A phenylalanine juts from a helix of the target, a DUF721 domain-containing protein from Gammaproteobacteria, with leucines and an isoleucine around it and charged residues farther out. A 65-residue, three-helix minibinder is modelled across this patch. All structures and binding changes here are computed, with none measured at the bench.

Target: MPSPKPKNIDNLSVNAEGSLKYIFDNLSKIRQLDHIVKEKLHTNLGQHCRVINFRDNIIVIAAESSSWATRLKFESSELLSNLRSDGFPSLVSIKIVVSETSNNSKT

Starting binder: SKEEEILYLRFKDDLEYIYDNFSIEQMEEEVRLAEKEMNGPMGYEAKVFKKALEKKIAEKKAAQQ

Here is the predicted structure of the unmutated complex.
Amino acid sequence: MPSPKPKNIDNLSVNAEGSLKYIFDNLSKIRQLDHIVKEKLHTNLGQHCRVINFRDNIIVIAAESSSWATRLKFESSELLSNLRSDGFPSLVSIKIVVSETSNNSKT
Amino acid sequence: SKEEEILYLRFKDDLEYIYDNFSIEQMEEEVRLAEKEMNGPMGYEAKVFKKALEKKIAEKKAAQQ
């Protein structure tokens, strides 16, 4: 029976071992999803996009620039359909964010 | 680094939850468990998580002054 305890709290409140296991299990799921997404995108596009979150059946993909985000948006409807067909039938949407990572010029 | 920044983004919600809901002692136990996981297949990831959690612990201790 679901209880109010887990509604706002993932498995993190169970205990220290359960919390860490939950966190790394989720990281593994995000990486698996990232791999699948990269297989379905054109290689050049996939190299500039990373799955950073998967929650409430919403995939959040960070693109390295607004240009890459625009290209991802063009492919996003097909990507969503392909993912729904390939193990994620309850996916609601793909959210695209721009996350410009540090350049090699940082010091 | 770029890898470290991506891992932080992936851990961000979990780190915020821990900061808000764990005691400092529970957070320190998570650090010890993460340190042990550094010997496992996600060793680099555990190192990044441990580093970020240690920063959160220091931040929480300062906020309780």

Each design is compared with the parent sequence, the best binder up to that point. Swaps are always in the binder, and the residues they contact belong to the target.

## Design 1: Positions 6, 7 and 22

Ile6 rests against Arg50, Leu7 against Leu27, and Phe22 against Leu12 and Ser19. What do Ile6Leu, Leu7Lys and Phe22Trp do?

Prediction: The design ranks far lower. The binder shifts, and although Leu6 adds Ile52, neither Lys7 nor Trp22 finds a steady partner. Lysine probably suits nonpolar Leu27 poorly, though the other swaps may share the blame.

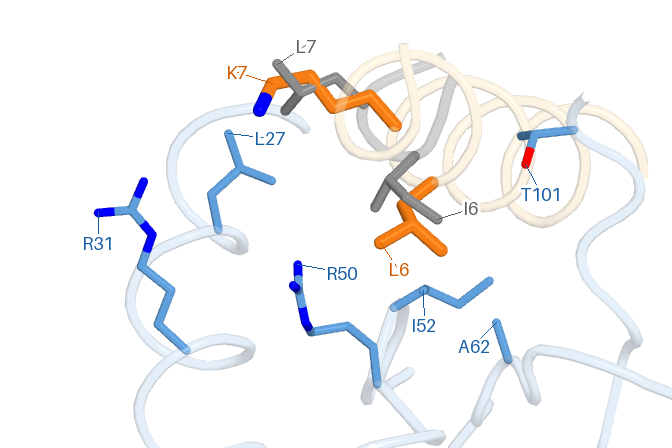
Ile6Leu and Leu7Lys near Leu27, Arg50 and Ile52, with old side chains gray, new ones orange and target residues blue. Dashes in these pictures mark polar contacts in a single prediction; the discussion ignores those that don't recur across predictions.

## Design 2: Positions 10 and 45

Arg10 touches Leu27, Ile30 and Ile52, forms a salt bridge with Asp34 and hydrogen-bonds to Val51's backbone, close to positive Arg31. Glu45 touches Leu27 and pairs with Arg31. How do Arg10Met and Glu45Arg fare?

Prediction: Modelled binding is sharply reduced. The binder cannot be placed reliably, so there are no contacts to interpret. Repulsion between Arg45 and target Arg31 is one possible cause.

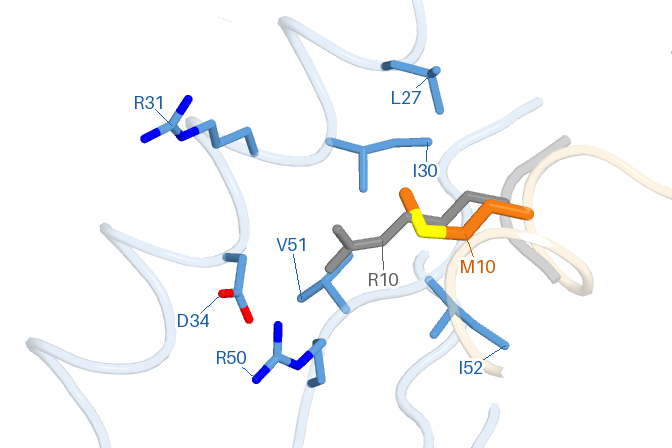
Arg10Met with target Leu27, Ile30, Asp34 and Ile52.

## Design 3: Positions 18 and 29

Ile18 grazes Ile23, while Glu29 lies against Ala16. What follows from Ile18Leu and Glu29Lys?

Prediction: The pair outperforms in silico and enters the parent sequence. Leu18 still only brushes Ile23 and Lys29 has no lasting contact, so the contacts leave the gain unexplained.

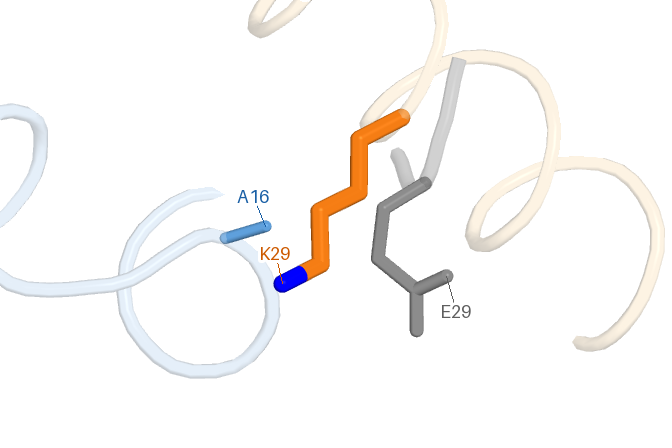
Glu29Lys beside target Ala16.

## Design 4: Positions 10 and 37

Arg10 lies across Leu27, Ile30 and Ile52, with polar links to Asp34 and Val51, and Glu37 meets Phe24. What about Arg10Ile with Glu37Met?

Prediction: This design ranks higher, and both swaps carry forward. Ile10 keeps the three nonpolar contacts, shedding both the polar links and the positive charge near Arg31. Met37 reaches Leu20 as well as Phe24, and binder Glu3 gains a salt bridge to Arg31. Both new side chains plausibly match their greasy surroundings better, but their effects cannot be separated.

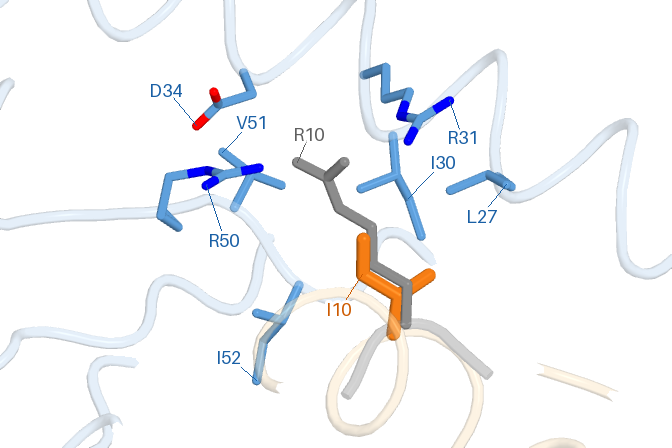
Arg10Ile among target Leu27, Ile30, Arg31 and Ile52.

## Design 5: Positions 10, 30 and 37

Ile10 sits among Leu27, Ile30 and Ile52, Glu30 touches Ala16 and hydrogen-bonds to Ser19, and Met37 covers Leu20 and Phe24. Where do Ile10Tyr, Glu30Leu and Met37Glu lead?

Prediction: Together they are expected to hurt. Tyr10 hydrogen-bonds to Asn26 and the target backbone but loses Ile52, and Glu37 disengages. Leu30 gains Leu20, apparently too little to offset the lost hydrophobic contact.

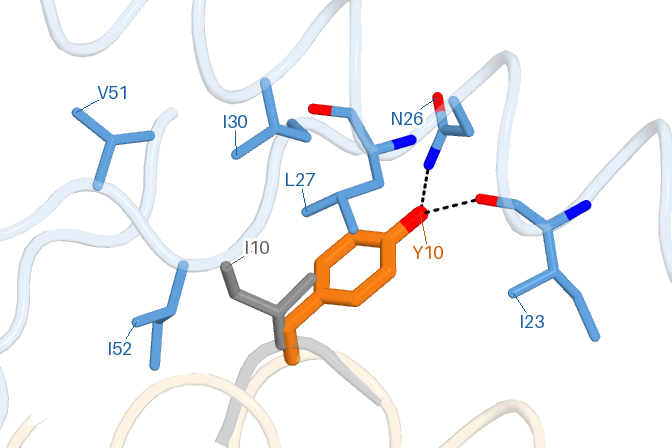
Ile10Tyr with target Ile23, Asn26, Leu27 and Ile30.

## Design 6: Positions 10, 16 and 46

Ile10 spans Leu27, Ile30 and Ile52, Glu16 has no regular partner, and Ala46 skims Phe24. How do Ile10Thr, Glu16Ala and Ala46Val compare?

Prediction: The design underperforms by a wide margin in silico. Val46 meets Phe24, but Thr10 retains only Ile52, adding a hydrogen bond to its backbone. Small, polar threonine probably covers this patch poorly.

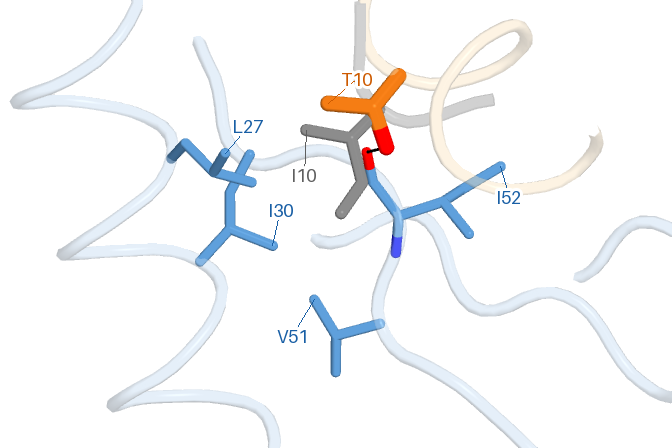
Ile10Thr facing target Leu27, Ile30 and Ile52.

## Design 7: Positions 2 and 10

Lys2 forms a salt bridge with Glu64, and Ile10 has its three nonpolar neighbours. What happens with Lys2Glu and Ile10Val?

Prediction: Computed binding is reduced. Val10, one carbon smaller, loses Leu27, while Glu2 puts a negative charge beside Glu64. Either could account for the decline.

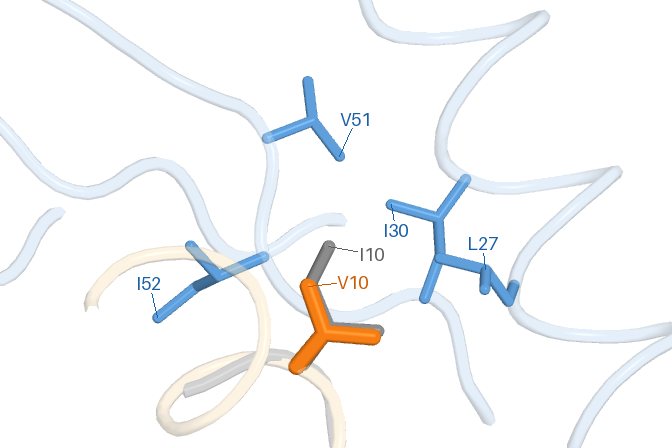
Ile10Val alongside target Leu27, Ile30 and Ile52.

## Design 8: Positions 14 and 22

Asp14 touches Ile23 and pairs with Arg55, while Phe22 now just brushes Leu12. What comes of Asp14Ala and Phe22Leu?

Prediction: The result ranks far lower. Ala14 keeps Ile23 without the salt bridge, Leu22 has no steady contact, and the binder shifts, taking its Leu9 off Ile52. The lost ring or charge may have helped position it.

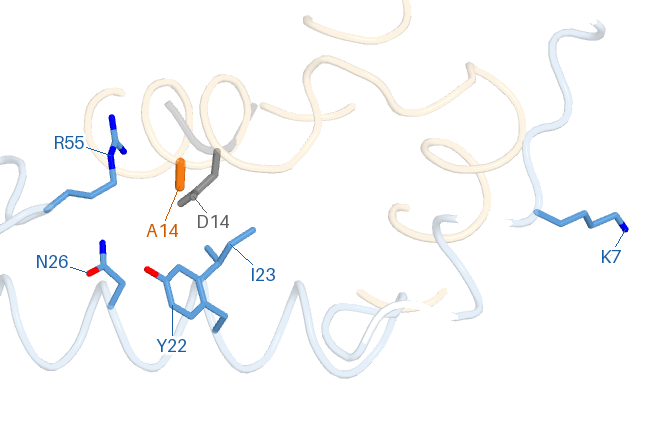
Asp14Ala near target Ile23 and Arg55.

## Design 9: Positions 3, 7 and 37

Glu3 pairs with Arg31 and Arg50, Leu7 meets Leu27, and Met37 lies over Leu20 and Phe24. What is the effect of Glu3Met, Leu7Glu and Met37Ala?

Prediction: They are expected to hurt badly. In a shifted pose, Glu7 takes over both salt bridges but leaves Leu27, Met3 is unengaged, and Ala37 hardly reaches the target. Relocated charge pairs seem unable to replace hydrophobic cover.

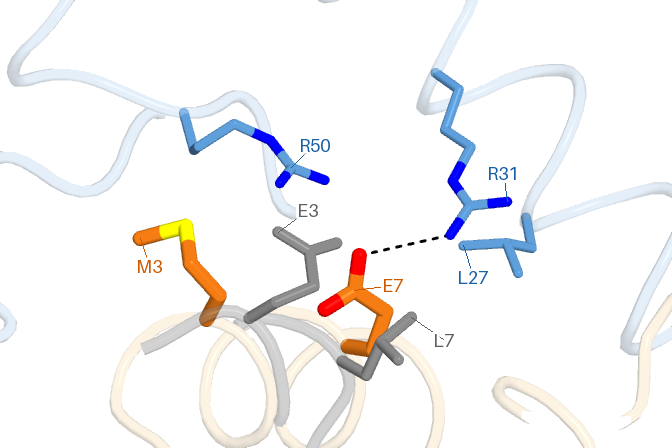
Glu3Met and Leu7Glu with target Leu27, Arg31 and Arg50.

## Design 10: Positions 1 and 18

Ser1 makes no consistent contact, and Leu18 only grazes Ile23. What do Ser1Val and Leu18Tyr bring?

Prediction: The design ranks lower. Val1 stays free, while Tyr18 settles against Tyr22 and Ile23 and its binder neighbours gain contacts too. These additions do not explain the drop.

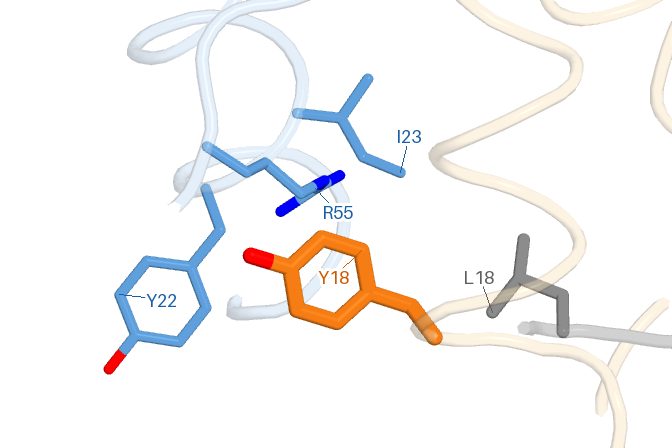
Leu18Tyr by target Tyr22 and Ile23, with the old binder laid onto the new pose.

## Design 11: Positions 45 and 49

Glu45 lies along Phe24 and Leu27 and pairs with Arg31. Phe49 nestles among Leu20, Ile23 and Phe24. How do Glu45Gln and Phe49Leu perform?

Prediction: Modelled binding is greatly reduced. Neutral Gln45 loses Arg31, smaller Leu49 loses Leu20, and binder Phe11 comes off Phe24. The charge, the ring or both probably help seat the third helix.

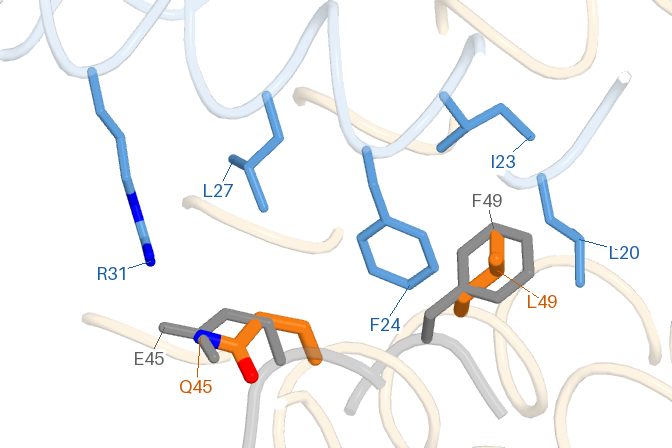
Glu45Gln and Phe49Leu with target Leu20, Phe24 and Arg31.

## Design 12: Positions 2 and 46

Lys2 pairs with Glu64, and Ala46 lightly touches Phe24. Do Lys2Ala and Ala46Gly change the picture?

Prediction: Computed binding is essentially unchanged, and the parent sequence stays. Ala2 meets Asn103, and Gly46 still skims Phe24. The Glu64 salt bridge appears dispensable.

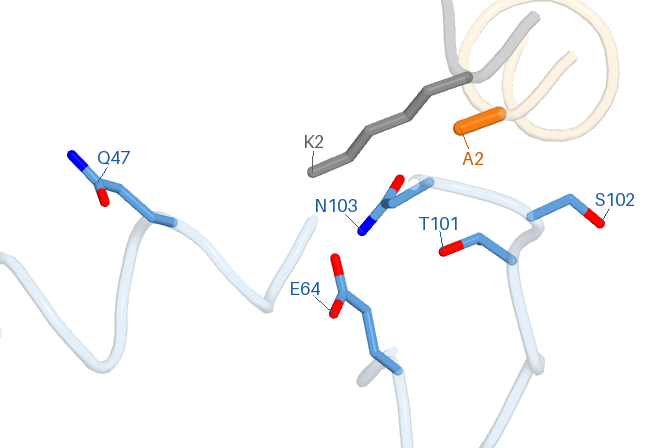
Lys2Ala near target Glu64 and Asn103.

## Design 13: Positions 7 and 26

Leu7 leans on Leu27, while Gln26 has no stable partner. What about Leu7Arg and Gln26Ser?

Prediction: The pair underperforms heavily in silico. Ser26 remains unengaged, and Arg7 leaves Leu27 and sits near like-charged Arg31. Lysine, glutamate and arginine here have each accompanied a steep fall, suggesting that position 7 needs a nonpolar side chain.

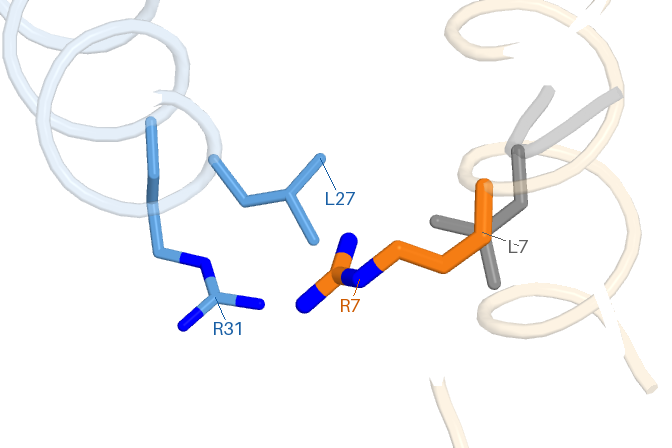
Leu7Arg beside target Leu27 and Arg31.

## Design 14: Positions 2 and 17

Lys2 pairs with Glu64, and Tyr17 rests on Ile9 and Leu12. How do Lys2His and Tyr17Glu fare?

Prediction: The design ranks about level and is not carried forward. His2 scarcely reaches Glu64, while Glu17 forms a salt bridge with Arg55 that may compensate for the lost ring contacts.

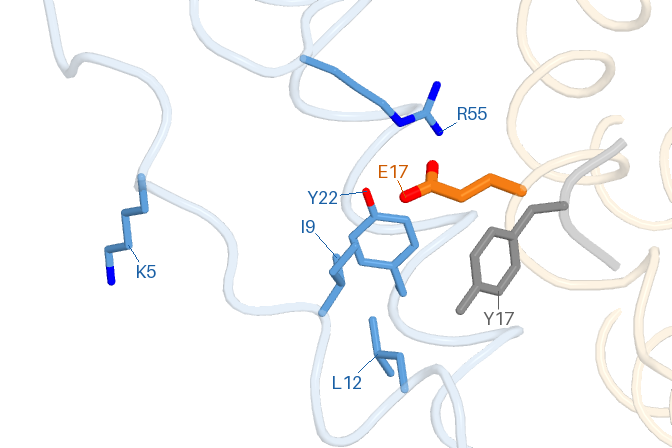
Tyr17Glu with target Ile9, Leu12 and Arg55.

## Design 15: Positions 14, 26 and 30

Asp14 engages Ile23 and Arg55, Gln26 is free, and Glu30 meets Ala16 and Ser19. Where do Asp14Gly, Gln26Lys and Glu30Ile lead?

Prediction: Modelled binding is improved, and all three join the parent sequence. Ile30 covers Ala16 and Leu20, and Lys26 brushes Val14 and Ala16. Gly14 eases off Ile23 as binder Leu18 closes in. Better hydrophobic cover is a plausible cause, though no swap is isolated. Losing the Arg55 salt bridge is tolerated here, so that alone is unlikely to explain design 8.

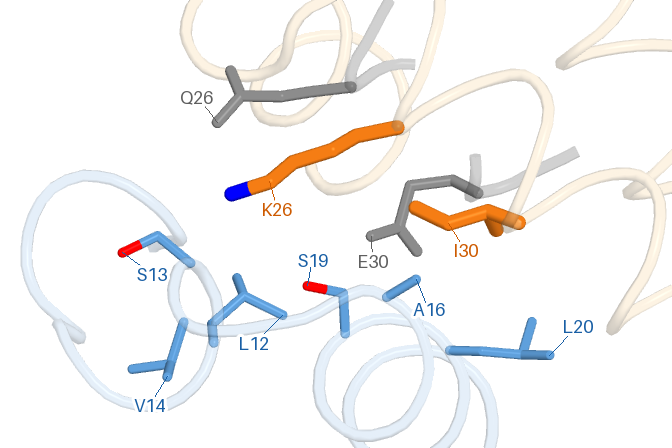
Glu30Ile and Gln26Lys near target Val14, Ala16 and Leu20.

## Design 16: Positions 11, 20 and 22

Phe11 contacts Ile23, Phe24 and Leu27, Asp20 grazes Lys7, and Phe22 lies against Ser13 and Ser19. What do Phe11Pro, Asp20Leu and Phe22Tyr do?

Prediction: The design ranks far lower, with no dependable placement on the target. Proline is the likeliest cause, since it removes a central ring and tends to break helices.

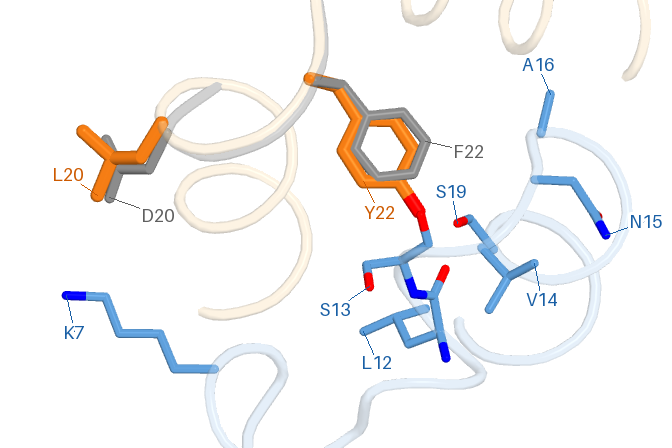
Phe22Tyr and Asp20Leu near target Lys7, Ser13 and Ser19, with the variant laid onto the earlier design's pose.

## What the target wants

Design 15 is the overall best, ranking far above the start with a confidently predicted interface. It carries Arg10Ile, Asp14Gly, Ile18Leu, Gln26Lys, Glu29Lys, Glu30Ile and Glu37Met.

Final binder: SKEEEILYLIFKDGLEYLYDNFSIEKMEKIVRLAEKMMNGPMGYEAKVFKKALEKKIAEKKAAQQ

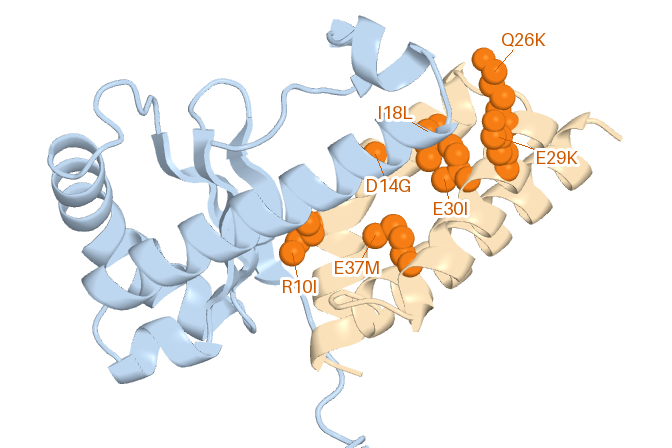
The final complex, with the target pale blue, the binder pale orange and side chains that differ from the start as orange spheres.

The predictions favor continuous nonpolar cover over target Leu20, Ile23, Phe24 and Leu27, extending to Ile30 and Ile52. On the binder, that means aromatic rings at 11 and 49, leucine at 7, isoleucine at 10 and 30, and a long nonpolar side chain such as methionine at 37. At the rim, they favor keeping binder Glu3 and Glu45 opposite the target's arginines, while positions 2 and 17 look more forgiving.

Because swaps always came in groups, each preference is an inference. The predictions argue against a charge at binder position 7, a smaller or polar residue at 10, proline at 11, a short or acidic residue at 37, and giving up Phe22 or the negative charge at 45.